Reading a nanobody's contacts with a Myb family transcription factor

One loop aspartate on this target is touched by three separate residues of the binder, which makes it a good place to start reading the site. The target is a Myb family transcription factor from Brassicaceae, perhaps a single domain of it, and the binder is a nanobody. Every structure here is modelled, and every verdict on binding is computed from such a model, not measured at the bench.

Target sequence: MRGRIVRSYTRSKVPHWRWTDDLNLLFIQVVELLGGERRATPKVILDFMDVKNLPISHVKSHLQMYRNKKKEESRKERRMMREMSRRQSQQYIQIYERYNWILVRR

Starting nanobody sequence: QVQLQESGGGLVQAGGSLRLSCAASGSVSSDYPMTWYRQAPGKQREWVATMNSSGRTLYASSVEGRFTLSRDNAKNTVYLQMNSLKPEDTAVYYCNLPDWDDDYWGQGTQVTVSS

Modelled complex:
């Protein structure tokens, strides 16, 4: 549990640690139920999260960060799938060459 | 300014039901939002369900169709009805009133589902 840490809110530029793990979990669930990061809007996200004192500007920034993260994950996933496909093809070629080698040597 | 108290946890066999309560006191509106989280030993805390101030509910996919939120405004209490319980539902359940500046948490109630 994020212990019962009572934090006095400060205006001094404390970055994204204000997005606790629990708030981020709520944010992600709301965004996905609204149809994903590309469909969800900051106002609708804020209305569903219904977190007291959460400024819409913070939701806007967090959504942009989430969108960027999803883009990067998508790029990594495509790269990984190309690598797996290439390895799979090479494995198949190795099996084929081993089998053909056995037949030829006989 | 707000105090939350969970109750209703306990030991139940798989397939059974429990109803958790989260009673709020202090400076709360009659339609306050409420979120339930749970944490099993050695695991990260997991979001379970949310009821917003308009009464709309959202559920984690792992509990959708089995858990139901409801509210009794006269008692300032939100309920989590848990049906078809599984051993995987074993955890300490926490209710939370989210607040960007200073959120409020209960102390937690243990739910144990035996196989």
């Amino acid at each position: 549990m994020r212990g019962r840490i009572v934090r006095s809110y400060t205006r001094s530029k404390v970055p994204h640690w204000r997005w606790t793990d629990d708030l981020n979990l709520l944010f992600i669930q709301v965004v996905e139920l609204l149809g994903g990061e590309r469909r969800a809007t900051p106002k609708v996200i804020l209305d569903f999260m219904d977190v007291k004192n959460l400024p819409i500007s913070h939701v806007k920034s967090h959504l942009q960060m989430y969108r960027n993260k999803k883009k990067e994950e998508s790029r990594k996933e495509r790269r990984m799938m190309r690598e797996m496909s290439r390895r799979q093809s090479q494995q198949y070629i190795q099996i084929y060459e081993r089998y053909n080698w056995i037949l030829v040597r006989r | 300014q707000v105090q939350l108290q969970e109750s209703g946890g306990g030991l139940v066999q798989a397939g059974g039901s429990l109803r958790l309560s989260c009673a709020a006191s202090g400076s709360v509106s009659s339609d306050y939002p409420m979120t339930w989280y749970r944490q099993a030993p050695g695991k990260q805390r997991e979001w379970v369900a949310t009821m917003n101030s308009s009464g709309r509910t959202l559920y984690a996919s792992s509990v959708e169709g089995r858990f139901t939120l409801s509210r009794d405004n006269a008692k300032n209490t939100v309920y989590l009805q848990m049906n078809s319980l599984k051993p995987e539902d074993t955890a300490v359940y926490y209710c939370n009133l989210p607040d960007w500046d200073d959120d409020y948490w209960g102390q937690g109630t243990q739910v144990t589902v035996s196989s």

Both chains are numbered sequentially from the first residue shown. The aspartate is Asp50 of the target. In the starting design, binder residues Pro33 (CDR1) and Asn52 (CDR2) lie against it, and Ser53 (CDR2) hydrogen-bonds to it through both backbone and side chain. Next to it, CDR3 runs along target residues Val51 to Pro55, and binder Trp100 reaches into a pocket lined by Arg18, Trp19, Leu23, Leu54 and His58. On the other side, binder Leu58 meets the target's greasy Leu33 and Phe48. Binder framework residues Tyr37, Arg45 and Trp105 gather around target Asp22.

What happens if Asp103, near the end of CDR3, becomes serine, the edit D103S? The edit is predicted to be advantageous, and it is carried forward. Asp103 has no lasting contact with the target; Ser103 comes only marginally near Asp22 and Leu23. The binder's Arg45 loses its salt bridge with Asp22, yet the prediction still improves. A likely reason is that removing a negative charge close to the target's own Asp22 eases repulsion.

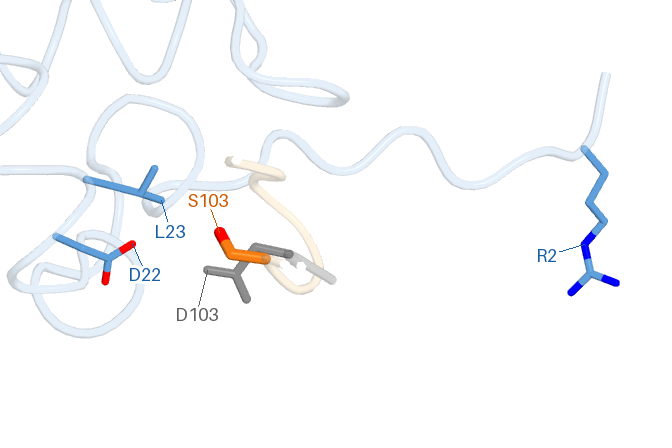
Close-up of D103S, with the old side chain gray, the new one orange and target residues Arg2, Asp22 and Leu23 blue. Each close-up shows one of several predicted models, with close polar atoms joined by dashes; the text goes by what most predictions agree on, which may be fewer bonds.

Asn52 in CDR2 rests on the target's acidic Asp50. Would a positive charge there do better, as in N52R? The edit is predicted to be very damaging, and the incumbent stays. Asparagine's contact with Asp50 is not replaced by anything readable, because the model cannot place the arginine variant reliably. Opposite charges might seem to recommend the swap, so the likelier problem is the size of the arginine side chain.

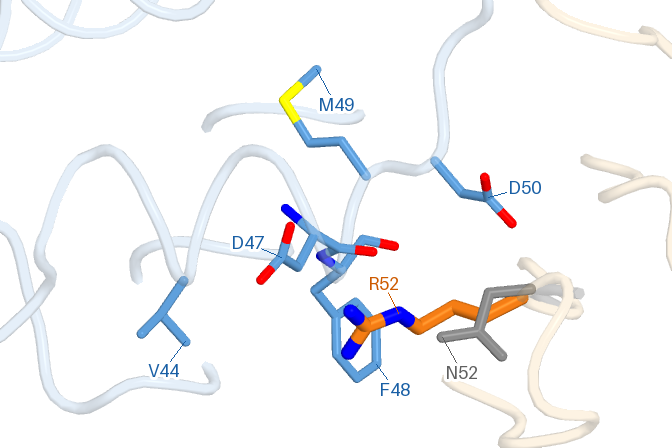
Close-up of N52R laid onto the earlier design's pose, with target residues Val44, Asp47, Phe48, Met49 and Asp50.

Next door, Ser53 makes two hydrogen bonds to Asp50. Can a large aromatic take its place, as in S53W? The modelled interface deteriorates, and the edit is dropped. Trp53 keeps the backbone hydrogen bond to Asp50 and lies against that residue, but the serine side chain's own hydrogen bond is gone. The binder's Trp100 also loses its contact with target Arg18. Probably the added aromatic surface does not repay the lost polar contact beside a charged residue.

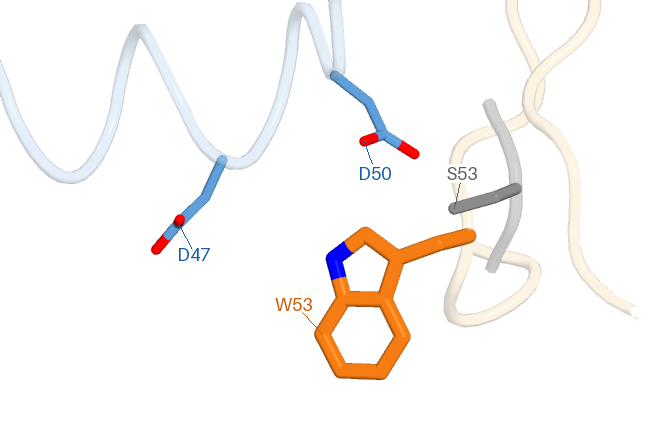
Close-up of S53W, with target residues Asp47 and Asp50.

What if two CDR2 residues that face nonpolar target side chains change together, T50E+L58W? This pair is predicted to impair binding severely, and the incumbent is kept. Thr50 had touched Leu26, and Leu58 had covered Leu33 and Phe48; neither replacement gets a trustworthy position. A glutamate facing leucine is a plausible culprit, since charge is poorly served by nonpolar surroundings, but the pair cannot say how much of the harm belongs to each edit.

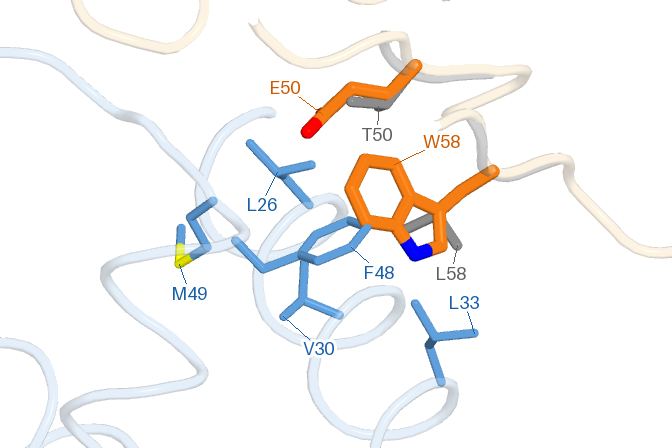
Close-up of T50E and L58W laid onto the earlier design's pose, with target residues Leu26, Val30, Leu33, Phe48 and Met49.

Asp99 in CDR3 sits against the target's Lys52 and hydrogen-bonds to Asn53. What does reversing its charge do, with D99R? The variant is expected to be a weaker binder, so Asp99 remains. The arginine has no dependable modelled placement, and so no new contacts can be claimed for it. The natural inference is electrostatic: aspartate complements Lys52, whereas arginine sets one positive charge near another.

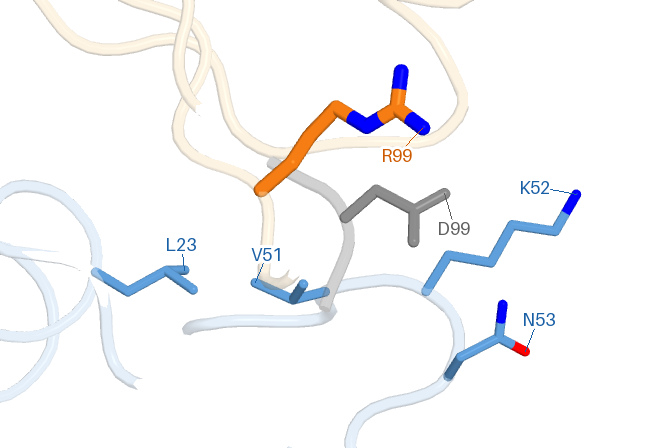
Close-up of D99R, with target residues Leu23, Val51, Lys52 and Asn53.

In CDR1, Pro33 lies against Asp50. Is another nonpolar residue good enough, as in P33L? The edit is predicted to be strongly harmful, and it is not kept. Proline's contact with Asp50 has no reliable counterpart in the leucine model. Since both side chains are nonpolar, a loss of greasy character is not the answer, and the contacts do not supply another one.

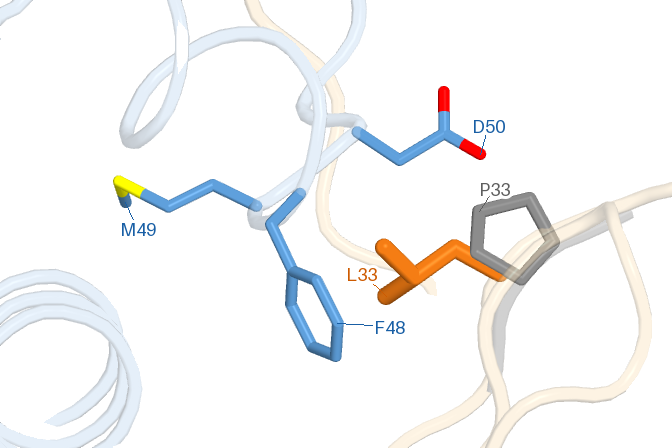
Close-up of P33L laid onto the earlier design's pose, with target residues Phe48, Met49 and Asp50.

Trp100 fills the pocket at the centre of the CDR3 contact. Can a small polar residue stand in for it, as in W100T? Binding is predicted to suffer greatly, and the tryptophan stays. It had touched Arg18, Trp19, Leu23, Asn53, Leu54 and His58, with a backbone-to-backbone hydrogen bond to Lys52. Threonine is left without a confident placement. It is simply too small, one may infer, to cover so much surface.

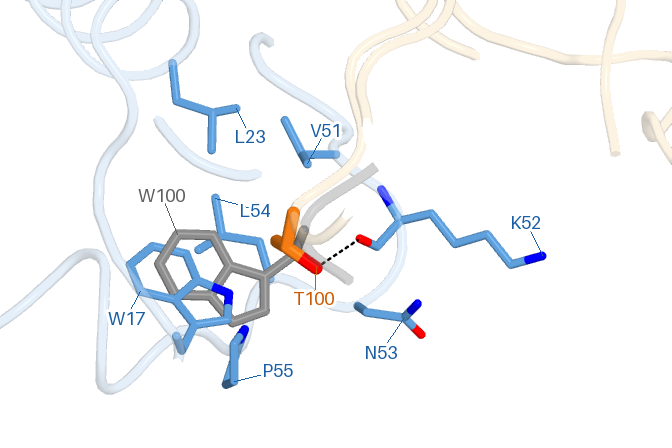
Close-up of W100T, with target residues Trp17, Leu23, Val51, Lys52, Asn53, Leu54 and Pro55.

The neighbouring Asp101 both touches and hydrogen-bonds to target Asn53. Does lengthening it by one carbon matter, as in D101E? The edit is predicted to be harmless, about level with the incumbent, which therefore stands. Glu101 still rests on Asn53 but no longer hydrogen-bonds to it. With charge and contact both retained, that one hydrogen bond seems to be worth little.

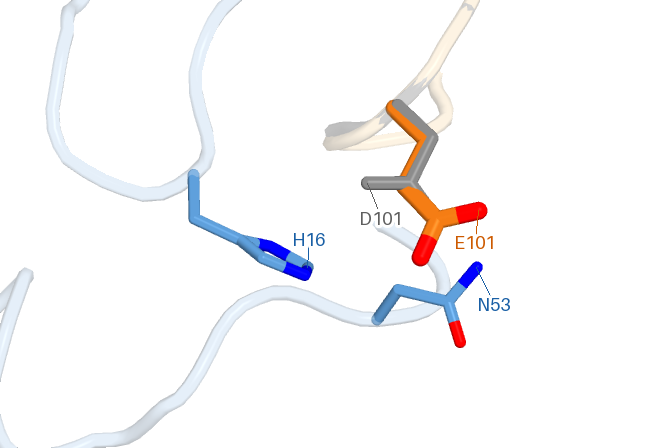
Close-up of D101E, the old binder laid onto the new pose, with target residues His16 and Asn53.

Back at the pocket, how does a charged side chain fare in place of the aromatic, with W100D? It is predicted to be severely damaging, and Trp100 is retained. The tryptophan's broad set of contacts, from Arg18 to His58, has no dependable replacement. Aspartate is both small and charged, a poor substitute for an aromatic among residues such as Trp19, Leu23 and Leu54.

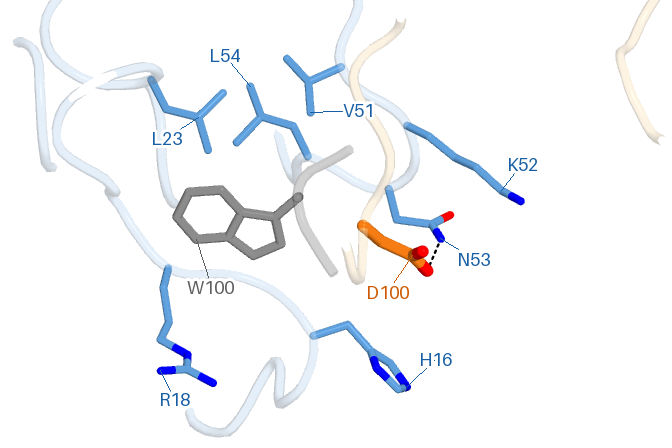
Close-up of W100D, with target residues His16, Arg18, Leu23, Val51, Lys52, Asn53 and Leu54.

Ser54 in CDR2 has no lasting contact with the target, while Arg56 lies against Phe48. What does the double edit S54W+R56M bring? The modelled interface improves greatly, and both edits join D103S in the incumbent. Trp54 now meets Asp47, Phe48, Tyr99 and Ile102, and its side chain hydrogen-bonds to the backbone of Asp47. Met56 leaves Phe48 for Ile95 and Arg98. Elsewhere on the binder, the Asn52 side chain hydrogen-bonds to the backbone of Phe48, Leu58 reaches Ile95, and the Tyr59 backbone hydrogen-bonds to Gln91. New aromatic and nonpolar contact probably helps, but the pair alone does not divide the credit.

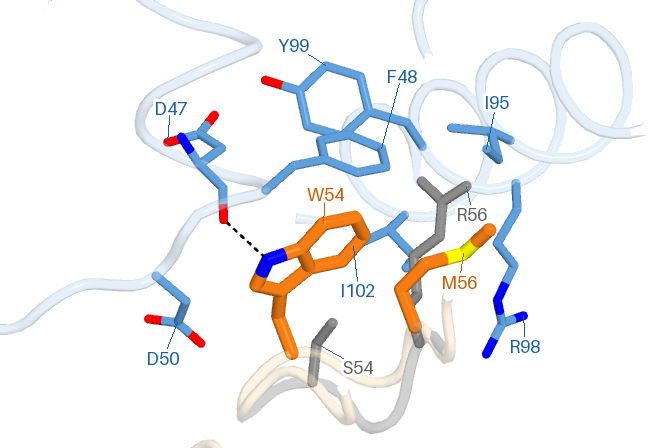
Close-up of S54W and R56M, the old binder laid onto the new pose, with target residues Asp47, Phe48, Asp50, Ile95, Arg98, Tyr99 and Ile102.

With that CDR2 in place, could Ser53 now accept an aromatic that carries a hydroxyl, alongside a longer acid in CDR3, as in S53Y+D101E? The combination is expected to be a much weaker binder, and neither edit is adopted. Serine's hydrogen bonds to Asp50 and Asp101's contacts with Asn53 both give way to side chains the model cannot position. D101E was harmless by itself in an earlier background, so suspicion leans towards the bulk of Tyr53, though this pair does not prove it.

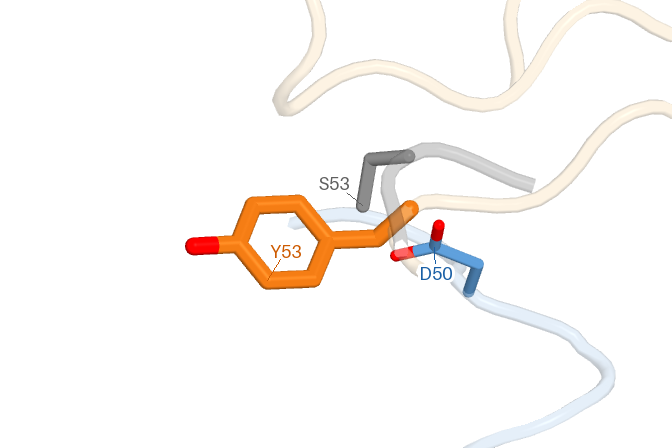
Close-up of S53Y laid onto the earlier design's pose, with target residue Asp50.

Pro98 opens the CDR3 contact, touching target Val51 and sharing a backbone-to-backbone hydrogen bond with Lys52. Will a branched nonpolar residue do the same job, as in P98I? The prediction turns sharply worse, and proline is kept. Isoleucine has no reliable placement, so neither original contact can be counted on. Isoleucine is also nonpolar, so greasy character alone is evidently not enough; the contacts do not show what else is missing.

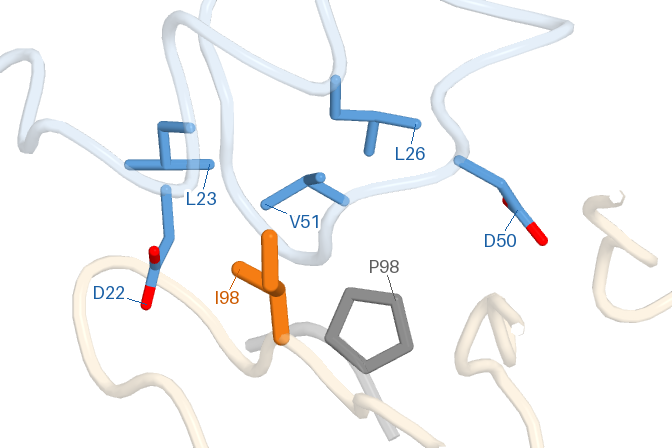
Close-up of P98I, with target residues Asp22, Leu23, Leu26, Asp50 and Val51.

What if Asp101 keeps its size but loses its charge, as in D101N? The edit is predicted to be helpful, and it is carried forward with D103S, S54W and R56M. Asn101 still lies against target Asn53, without the former hydrogen bond. Around it, Asn52 regains contact with Asp50 and Met56 touches Phe48, while the hydrogen bonds from Asn52 to Phe48 and from Tyr59 to Gln91 disappear. These mixed changes do not clearly explain the gain.

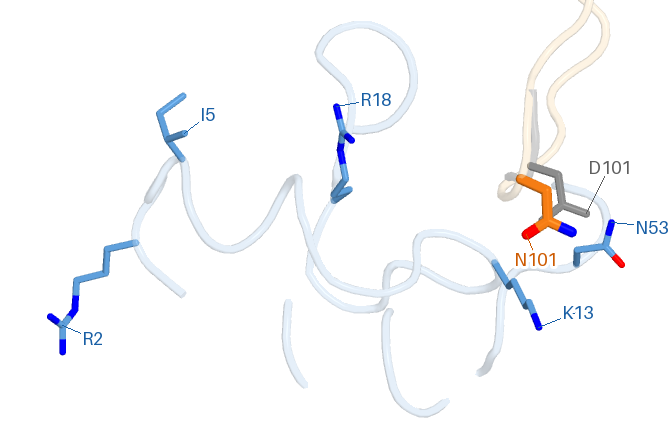
Close-up of D101N, with target residues Arg2, Ile5, Lys13, Arg18 and Asn53.

Leu58 covers target Leu33 and Phe48. Can this patch take a positive charge while position 101 becomes acidic again, as in L58R+N101E? Together the edits are predicted to impair binding badly, and the incumbent holds. Arg58 gains a hydrogen bond to Gln29 and still touches Leu33, but loses Phe48. Glu101 stays against Asn53. The whole pose shifts: Pro98 now meets Leu26, and binder Trp47 leaves Leu33. A charge among nonpolar residues is a reasonable suspect, but the two edits are not separated.

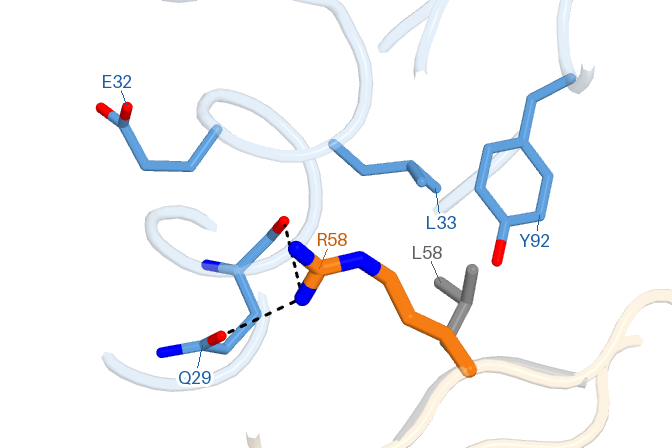
Close-up of L58R, the old binder laid onto the new pose, with target residues Gln29, Glu32, Leu33 and Tyr92.

Now that CDR2 holds on more firmly in the model, can Trp100 be cut down to serine, with W100S? No relief appears: the edit is predicted to be highly damaging, and it is rejected. Ser100 touches only Trp17, in place of the tryptophan's seven neighbours and its backbone hydrogen bond with Lys52. Asn101 also loses Asn53. So small a side chain probably leaves most of the pocket uncovered.

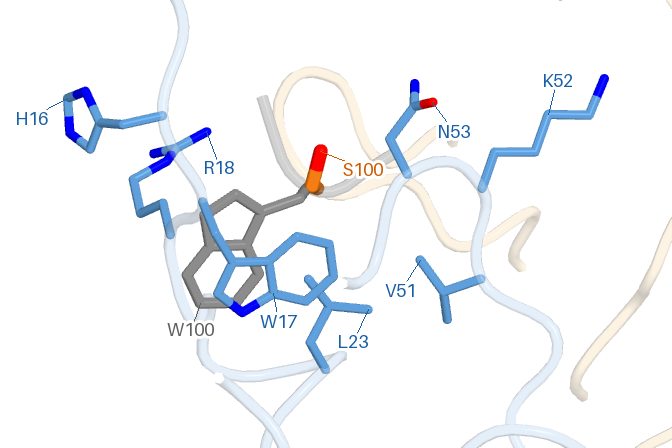
Close-up of W100S, with target residues His16, Trp17, Arg18, Leu23, Val51, Lys52 and Asn53.

Does W100T, seen earlier in a weaker background, behave differently in this one? It is again expected to be a far weaker binder, and Trp100 remains. This time the threonine can be read. It touches Trp17, Asn53 and Leu54, keeps the backbone-to-backbone hydrogen bond with Lys52, and adds side-chain hydrogen bonds to the backbones of Lys52 and Asn53. The binder's Trp47 also gains Leu25. Extra hydrogen bonds, it seems, do not make up for the lost aromatic surface.

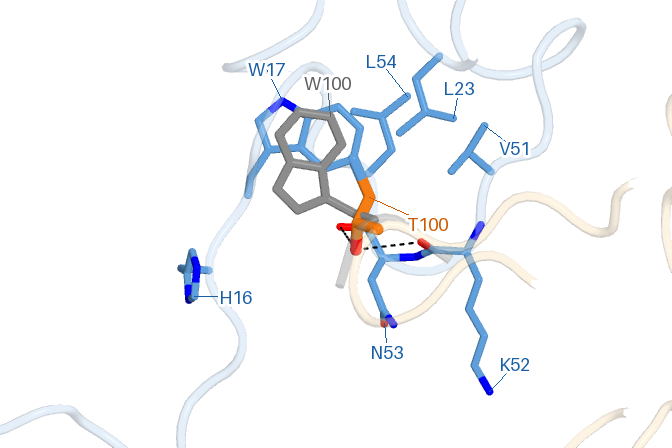
Close-up of W100T in the later background, with target residues His16, Trp17, Leu23, Val51, Lys52, Asn53 and Leu54.

How much does Trp54 contribute on its own? W54S restores the original serine while leaving Met56 in place. The modelled interface deteriorates, so the tryptophan stays. Its contacts with Asp47, Phe48 and Tyr99 vanish, as does its side-chain hydrogen bond to the Asp47 backbone, and Ser54 offers nothing lasting instead. This isolates a benefit for Trp54, most likely from its large aromatic surface; Met56's share remains unknown.

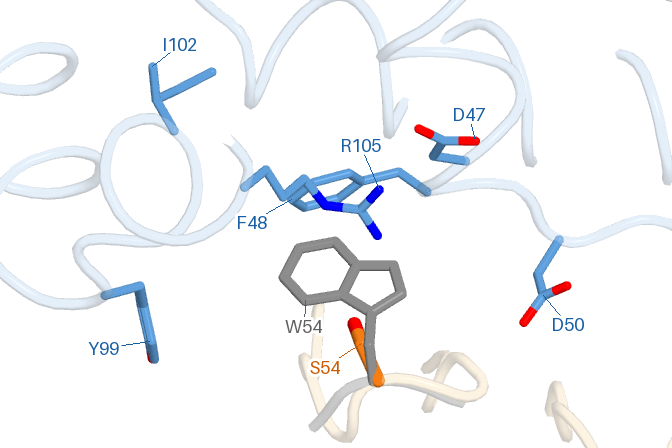
Close-up of W54S, with target residues Asp47, Phe48, Asp50, Tyr99, Ile102 and Arg105.

Finally, is leucine special at position 58, or will another nonpolar side chain serve, as in L58M? The edit is predicted to be tolerated, with no real change, and the incumbent keeps its leucine. Met58 holds Leu33 and Phe48 and adds Val30 and Tyr92. Keeping the nonpolar character appears to be sufficient, while the additional contacts bring no predicted gain.

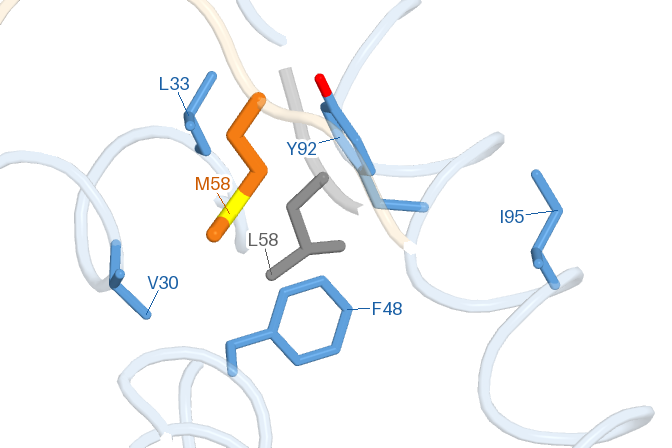
Close-up of L58M, with target residues Val30, Leu33, Phe48, Tyr92 and Ile95.

The overall best design therefore carries D103S, S54W, R56M and D101N, and is predicted to be a far stronger binder than the starting nanobody.

Final nanobody sequence: QVQLQESGGGLVQAGGSLRLSCAASGSVSSDYPMTWYRQAPGKQREWVATMNSWGMTLYASSVEGRFTLSRDNAKNTVYLQMNSLKPEDTAVYYCNLPDWNDSYWGQGTQVTVSS

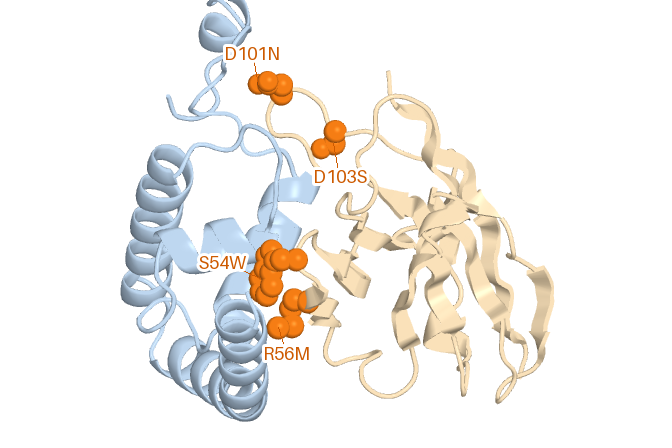
The whole final complex, with the target pale blue, the binder pale orange and the side chains that differ from the start shown as orange spheres.

What does this target want from a binder? Above all, the predictions favor a large aromatic at binder position 100, in the pocket around Trp19, Leu23, Leu54 and His58: threonine, serine and aspartate all fail there by a wide margin. A second aromatic, at position 54, is favored against Asp47, Phe48 and Tyr99. Position 58 wants a nonpolar side chain for Leu33 and Phe48, with leucine and methionine about equal; arginine and tryptophan appeared only in failing pairs, so their own effects are less certain.

Around Asp50, the predictions favor compact residues: proline at 33, asparagine at 52 and serine at 53. Leucine at 33 and arginine at 52 are best avoided, as is tryptophan at 53; tyrosine at 53 is also doubtful, though it was tried only beside another edit. Along CDR3, proline suits position 98 better than isoleucine, and an acid suits position 99, facing Lys52, better than arginine. Asparagine is favored over aspartate at 101, and serine over aspartate at 103, near Asp22. Methionine at 56 belongs to the best design, but its separate value is untested, and glutamate at 50 is suspect without being proven harmful. The broad lesson is to fill the greasy pockets with nonpolar or aromatic surface, keep side chains modest beside Asp50, and not expect added hydrogen bonds to replace a lost tryptophan.